# Mutating a minibinder against a DUF1918 domain-containing protein

The target was a DUF1918 domain-containing protein from Streptomycetaceae, possibly a single domain of it: MSQWSVGDRVTPVGDSDHPEDPIGKVVMITAYGEVIVNFPQAGPEVYAPDELVPAPPEDGPHEVENSPD

The starting design was an 89-residue minibinder: SYRNFLRKEFKLFPDQDEEVKEEIIDVLKGYSPKFAIVIIRFLGGYPTRKEIIKRLKEQIKILEKDKDKDKNQKTWIEIMKLILKKLQN

Here is the predicted structure of the unmutated complex.
Amino acid sequence: MSQWSVGDRVTPVGDSDHPEDPIGKVVMITAYGEVIVNFPQAGPEVYAPDELVPAPPEDGPHEVENSPD
Amino acid sequence: SYRNFLRKEFKLFPDQDEEVKEEIIDVLKGYSPKFAIVIIRFLGGYPTRKEIIKRLKEQIKILEKDKDKDKNQKTWIEIMKLILKKLQN
């Protein structure tokens, strides 16, 4: 029933405990459908499937405030 | 004491073979709680030694295919291989 697969890039949908490390990679899925996500800095975290969304494409710097239109 | 912490985490899975749990803990006691808890949760739905061995082999294969493995993924592969060796002995 899990929509997630190992290797998927994901980000938590709620408040982030590690806003500087917001994108993780799915590394394991439990028998009960829990999704284990590895964040490069924060390490592993366990999520319900509905607590994650696909990570956005890695496209622009977060420093867009220095680049007004 | 750390072993008792790990046993407490395994109580979430009362249907799992107790001898297998102790063999897994023998490996996990050498690793930090954050890594250990993840492995316990990952294996916790599989009651028998045979099922756990199959699960470990499948996951090791999946993780080794990842070309962008970071240090944490390498550590999980190491842990799973040690558990697999332990359980097959």
């Amino acid at each position: 029933m899990s929509q997630w697969s190992v290797g998927d890039r994901v980000t938590p949908v709620g408040d982030s405990d590690h806003p500087e490390d917001p994108i993780g990679k799915v590394v394991m899925i439990t028998a009960y459908g829990e999704v284990i996500v590895n964040f490069p800095q924060a390490g592993p975290e366990v999520y319900a499937p509905d607590e994650l969304v696909p990570a956005p494409p890695e496209d622009g710097p977060h420093e867009v405030e220095n680049s007004p239109d | 004491s750390y072993r008792n912490f790990l046993r407490k985490e395994f109580k979430l899975f009362p249907d799992q073979d107790e001898e297998v749990k102790e063999e897994i803990i023998d490996v996990l006691k050498g690793y930090s709680p954050k890594f250990a808890i993840v492995i316990i949760r990952f294996l916790g739905g599989y009651p028998t030694r045979k099922e756990i061995i199959k699960r470990l082999k499948e996951q090791i294969k999946i993780l080794e295919k990842d070309k962008d493995k970071d240090k944490n993924q390498k550590t999980w592969i190491e842990i799973m291989k040690l558990i697999l060796k332990k359980l097959q002995n």

The site lay across several target strands and their loops. It offered nonpolar side chains (V27, M28, I36 and P44), charged groups (K25, E34 and E45) and a loop carrying A31 and Y32. The binder faced it with helices 3, 4 and 5 and several loops.

All structures and binding effects here were computed rather than measured, and may be mistaken. Every mutation was in the binder, and each mutant was built on the best design so far, the current lead.

## F13Y and V38A

Loop residue F13 rested against target Y32, while V38 in helix 3 touched target M28, I36 and P44. Set against the starting design, the double mutant was predicted to be a stronger binder, and it became the current lead.

Y13 still met Y32, and A38 kept only I36. Binder W76 also reached I36, while Q73 left target V27. The smaller alanine may have let the helix settle better, but neither mutation was tested alone.

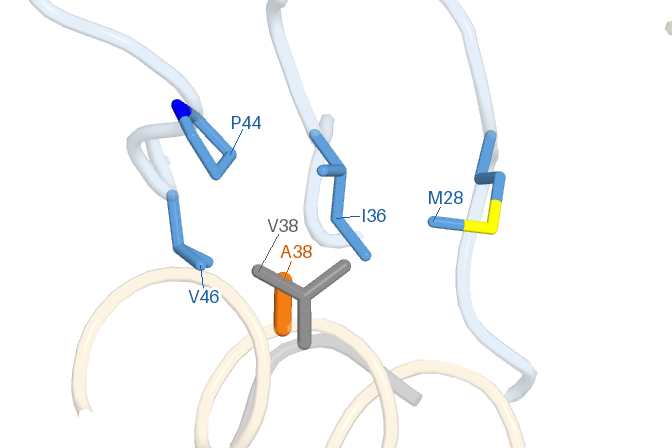
V38A is shown with the old side chain in gray, the new one in orange, and target M28, I36, P44 and V46 in blue. Here and below, any dashes link polar atoms that lie close in one sampled model; a bond that most other predictions lack is treated as absent in the text.

## R41F

R41 in helix 3 formed a salt bridge with target E34. For R41F, predicted affinity was lower than that of the current lead. The ring found target V46, but this nonpolar contact apparently did not repay the loss of the charge pair.

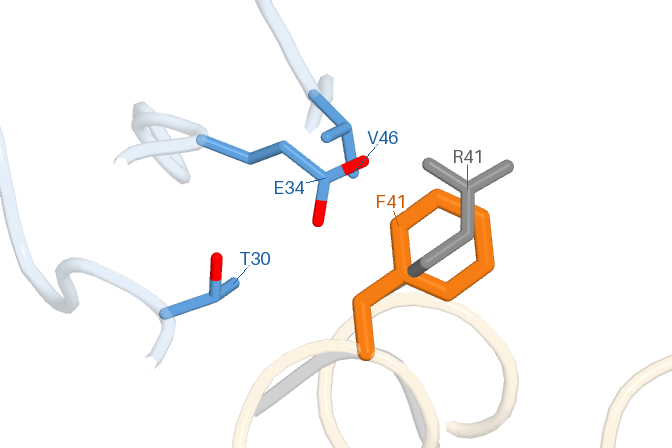
R41F is shown beside target T30, E34 and V46.

## Y46R

Loop residue Y46 lay against target A31. When Y46R was introduced, modelled binding was greatly weakened. Arginine found no lasting partner, suggesting that a flat ring covered the small alanine better than a flexible, charged chain could.

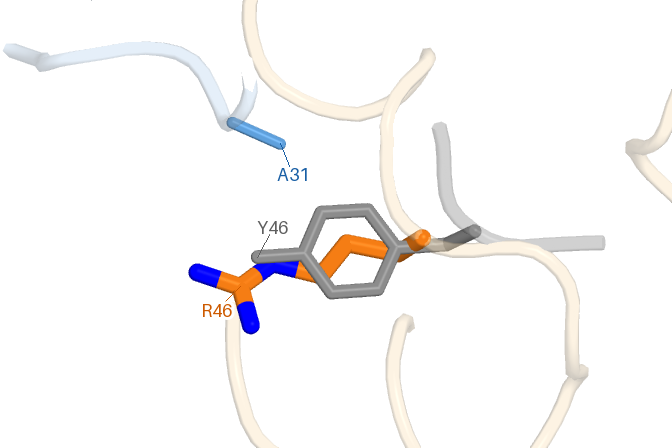
Y46R appears with target A31.

## Q73E

Q73 in helix 5 only grazed target K25. The Q73E mutant was predicted to bind about as well as the current lead, and was not kept. Glutamate formed a salt bridge with K25 and touched target V27. The cost of drawing water away from the charges may have cancelled that gain.

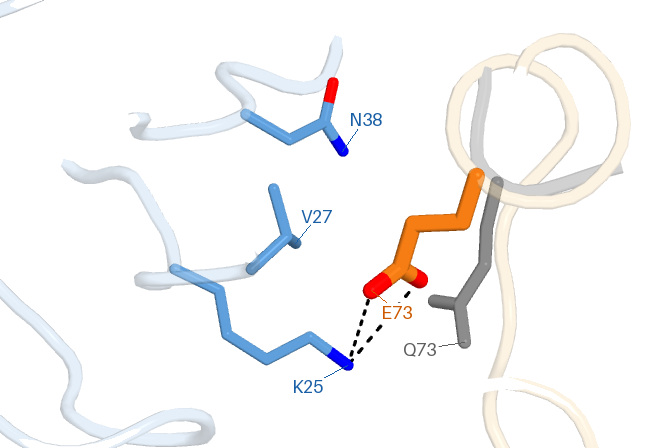
Q73E is drawn with target K25, V27 and N38.

## K34Y and F42Y

In helix 3, K34 hydrogen-bonded to the backbone of target A42, lay along P44 and paired with E45, while F42 touched target M28. With both changed to tyrosine, predicted affinity was far lower.

Y34 retained only P44. Y42 added target I29, but binder R55 lost its hydrogen bond to that residue's backbone. Losing these polar links was a plausible cause, though the two mutations could not be judged separately.

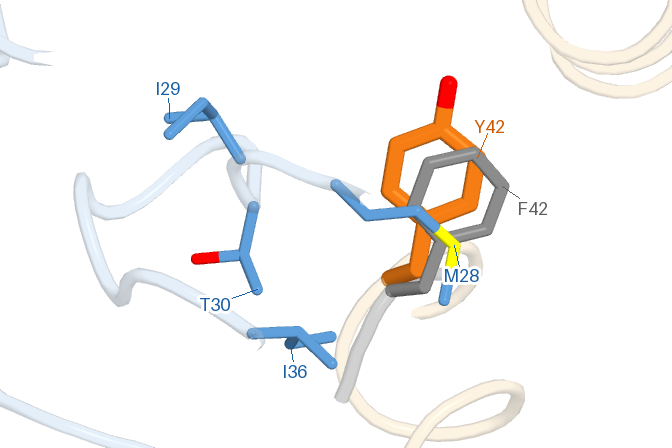
F42Y is shown among target M28, I29, T30 and I36.

## Q59F and D66A

Q59 in helix 4 hydrogen-bonded to the backbone of target V27 and touched M28, and loop residue D66 formed a salt bridge with target K25. Introducing Q59F and D66A weakened predicted binding.

F59 lay against V27 and M28, A66 had no regular partner, and binder A38 picked up target P44. The added packing probably fell short of replacing the hydrogen bond and salt bridge.

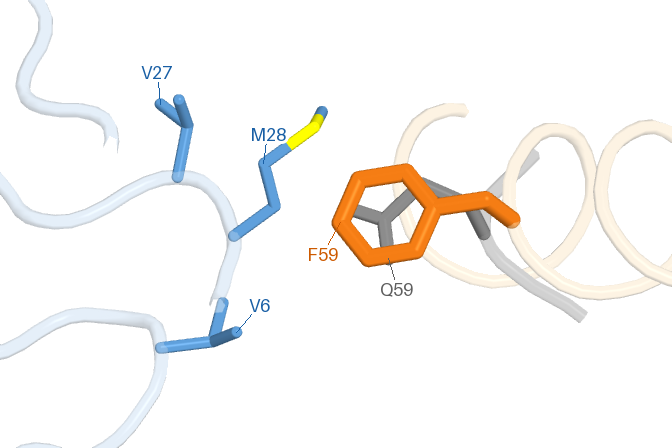
Q59F appears alongside target V6, V27 and M28.

## Y13V and G45M

Both positions sat in loops, Y13 against target Y32 and G45 just within reach of target A31 and Y32. Compared with the current lead, this mutant was computed to be a much weaker binder.

V13 lost hold of Y32, and M45 met A31 while binder Y46 lost it. Methionine may have displaced that tyrosine, although the shorter side chain at 13 could also have contributed.

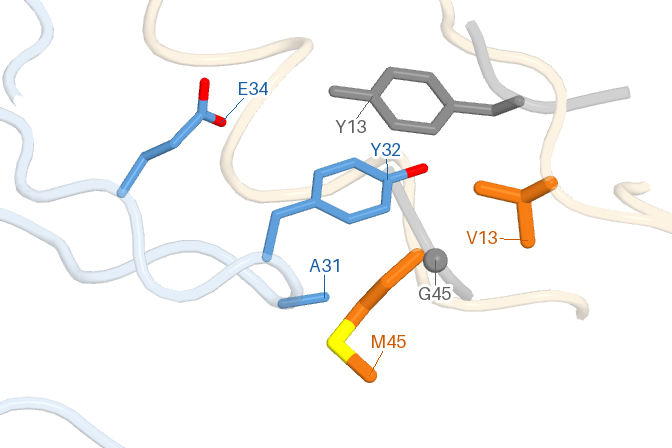
G45M and Y13V are shown with target A31, Y32 and E34.

## N72I

N72 in helix 5 touched target N38 and hydrogen-bonded to it and to the F39 backbone. For N72I, expected affinity was lower than the current lead's.

Isoleucine merely brushed target N38 and P40. Hydrogen bonds from binder R55 to target I29 and from binder D70 to target N38 also vanished, so the branched, nonpolar side chain may have disturbed the wider fit.

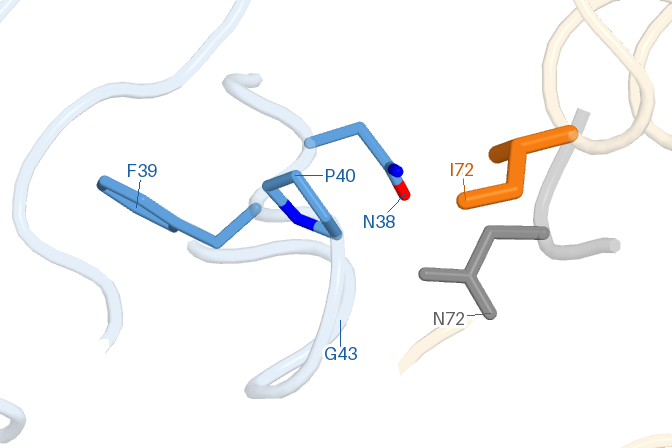
N72I is drawn near target N38, F39, P40 and G43.

## G44L and D66E

Loop residue G44 made faint contact with target A31 and Y32, and D66 paired with target K25. When G44L and D66E were introduced, modelled binding was weakened.

L44 rested on Y32 and E66 kept the salt bridge, so the contacts did not explain the result. Lost glycine flexibility or a less suitable side-chain length at 66 might have mattered.

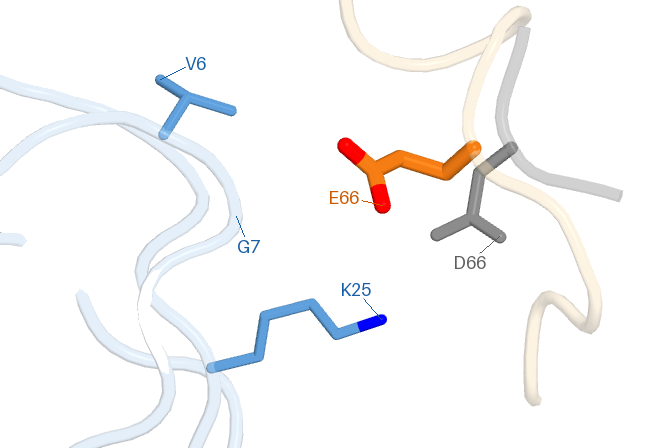
D66E appears with target V6, G7 and K25.

## K34Y and D70T

K34 engaged target A42, P44 and E45, and loop residue D70 hydrogen-bonded to target N38. The double mutant was predicted to bind far more weakly than the current lead. It could not be placed reliably on the target, leaving its contacts unknown. Its sharing K34Y with an earlier poor mutant cast suspicion on that mutation without isolating it.

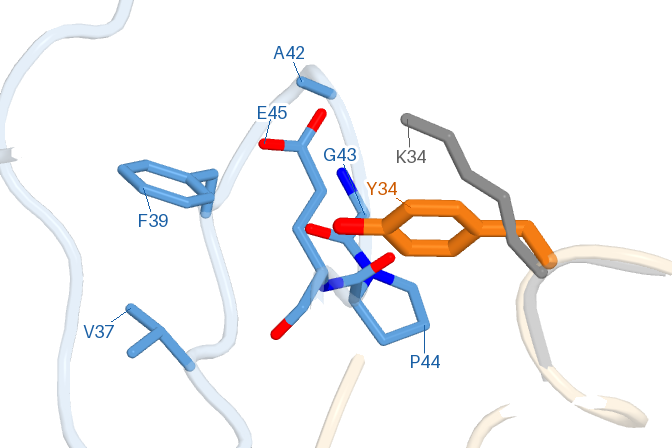
K34Y is overlaid on the earlier design's pose, near target A42, G43, P44 and E45.

## F35H and D70L

F35 in helix 3 lay against target P44, and D70 held its hydrogen bond to target N38. With F35H and D70L, predicted affinity was far higher, and this mutant became the current lead.

H35 stayed on P44, L70 made no consistent contact, and binder N72 lost its links to target N38 and F39. These contacts did not account for the gain, and neither mutation could be credited alone.

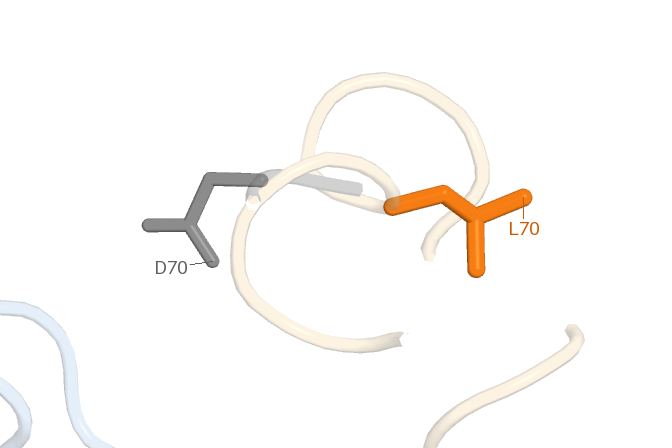
D70L is shown with the old binder laid onto the new pose and no target residue near enough to draw.

## N72S

In the new lead, N72 only skimmed target N38. Introducing N72S left predicted binding essentially unchanged, so asparagine stayed.

Serine was similarly detached. Binder D68 gained a salt bridge and a backbone hydrogen bond with target K25, and W76 a hydrogen bond to N38, without net benefit. Position 72 seemed to accept either small polar residue.

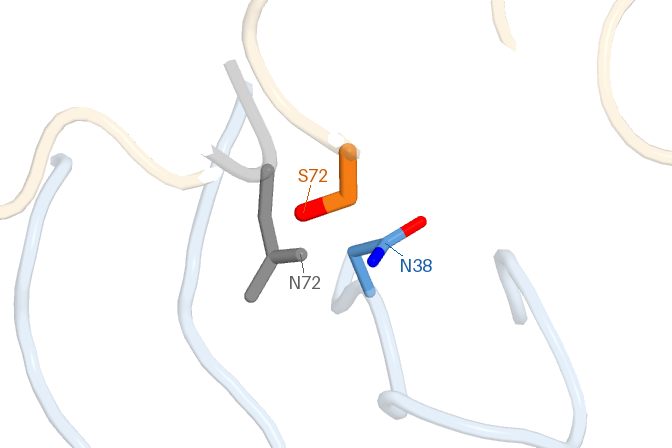
N72S is drawn beside target N38.

## A38R and F42L

In helix 3, A38 sat against target I36 and P44, and F42 against target M28. Set against the current lead, this mutant was a much weaker predicted binder, with no dependable bound arrangement. A long, charged arginine probably fitted poorly on that nonpolar patch, though removing the ring at 42 may also have hurt.

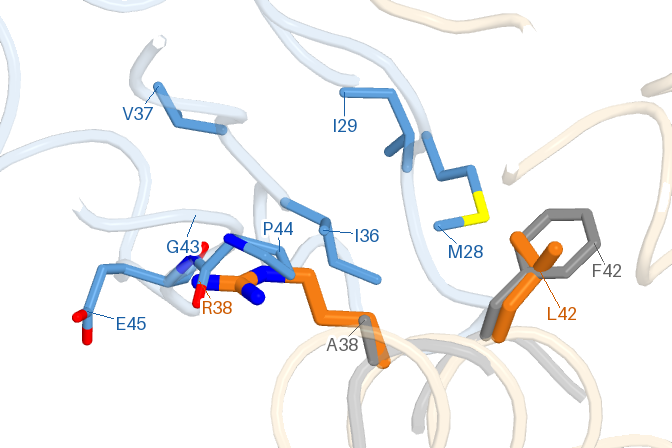
A38R and F42L are overlaid on the earlier design's pose, near target M28, I29, I36 and P44.

## I62Y

I62 in helix 4 touched target V6. For I62Y, computed affinity was far lower. Tyrosine kept that contact and added a hydrogen bond to the V6 backbone, but binder Q59 came away from target M28. The larger ring may have pushed the helix out of position.

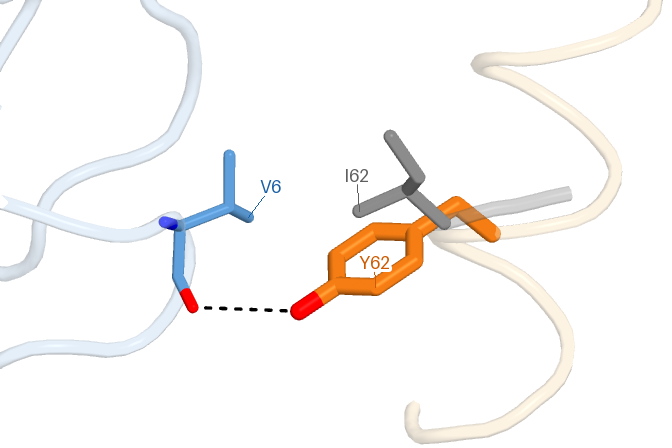
I62Y appears next to target V6.

## W76L

W76 in helix 5 covered target V27, M28 and P44. When W76L was introduced, predicted binding improved, and the mutation was carried forward.

Leucine kept M28 and P44 but gave up V27. Binder K34 gained packing against target E45, the D68 backbone hydrogen-bonded to target K25, and N72 regained the target F39 backbone. A smaller hydrophobic residue may have allowed the surrounding interface to close up.

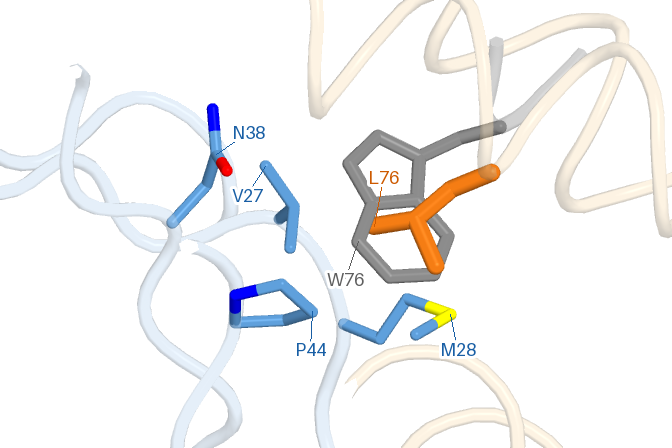
W76L is shown among target V27, M28, N38 and P44.

## G45M and D66Q

G45 lightly touched target Y32, and D66 formed its salt bridge with target K25. This mutant was expected to be a far weaker binder than the current lead.

M45 met target A31 and Y32, while binder Y46 and Y13 lost those partners. Q66 traded K25 for target V6, and binder R55 lost its bond to target I29. Methionine again appeared to crowd the loop, although the missing charge could have shared the blame.

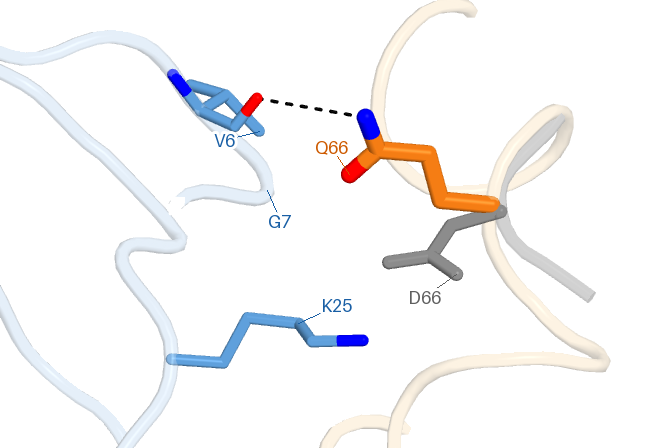
D66Q is drawn with target V6, G7 and K25.

## Y13R

Y13 rested against target Y32. For Y13R, predicted affinity was lower than the current lead's. Arginine kept the contact and even hydrogen-bonded to Y32, so the contacts gave no clear cause. An aromatic ring may simply have matched the target tyrosine better.

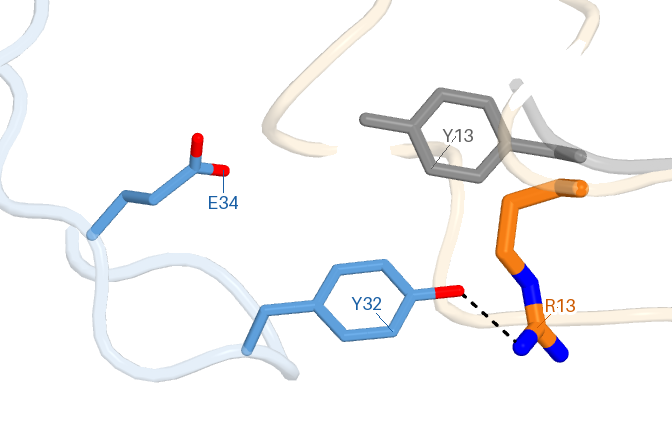
Y13R appears with target Y32 and E34.

## K34W and A38Y

K34 held target A42, P44 and E45, and A38 touched target I36 and P44. Introducing K34W and A38Y sharply weakened predicted binding, and no trustworthy model of the complex emerged. Large rings a helical turn apart may have overfilled this face, besides removing lysine's charge.

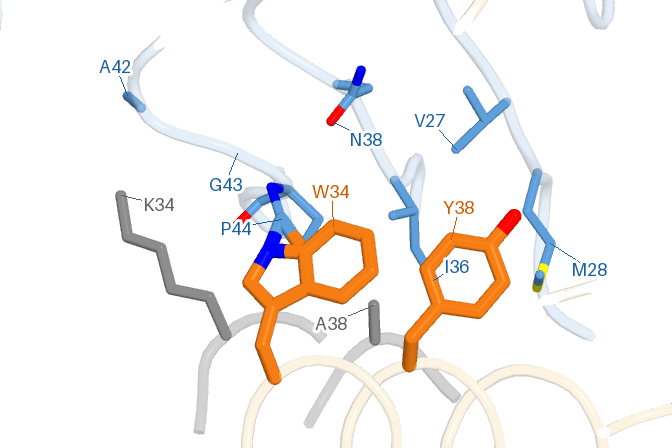
A38Y and K34W are shown near target M28, I36, A42 and P44.

## The resulting design

The best design overall carried F13Y, F35H, V38A, D70L and W76L. It was predicted to bind far better than the start, and its interface was modelled with confidence.

Its sequence was: SYRNFLRKEFKLYPDQDEEVKEEIIDVLKGYSPKHAIAIIRFLGGYPTRKEIIKRLKEQIKILEKDKDKLKNQKTLIEIMKLILKKLQN

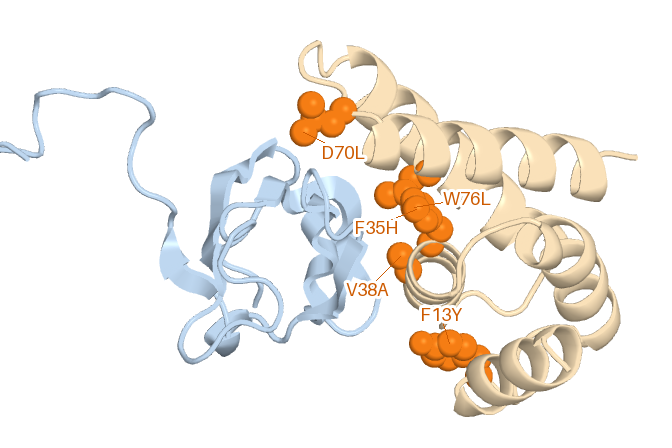
The whole complex is shown with the target in pale blue, the binder in pale orange and side chains that differ from the start as orange spheres.

## What the predictions favored for this target

The predictions favored modestly sized side chains over the target's nonpolar patch, with binder A38 on I36 and P44 and binder L76 on M28 and P44. Only W76L showed a predicted benefit on its own. Binder F42, L63 and I62 covered target M28, V27 and V6, respectively. H35 and L70, which arrived together, touched target P44 and P40 in the final model.

At the target's A31 and Y32 loop, the preference was for aromatic residues at binder positions 46 and 13, probably with glycines left at 44 and 45. Elsewhere, complementary charges were favored: binder R41 with target E34 and, on the evidence of double mutants only, binder K34 with target E45 and binder D66 with target K25. Binder R55 and Q59 hydrogen-bonded to the target backbone, and a small polar residue suited position 72.

The changes to avoid were added bulk at 62 and probably at 38 and 45, arginine in place of the loop tyrosines, and rings in place of salt bridges. A new contact alone was a poor guide to predicted affinity, especially when neighboring residues lost theirs.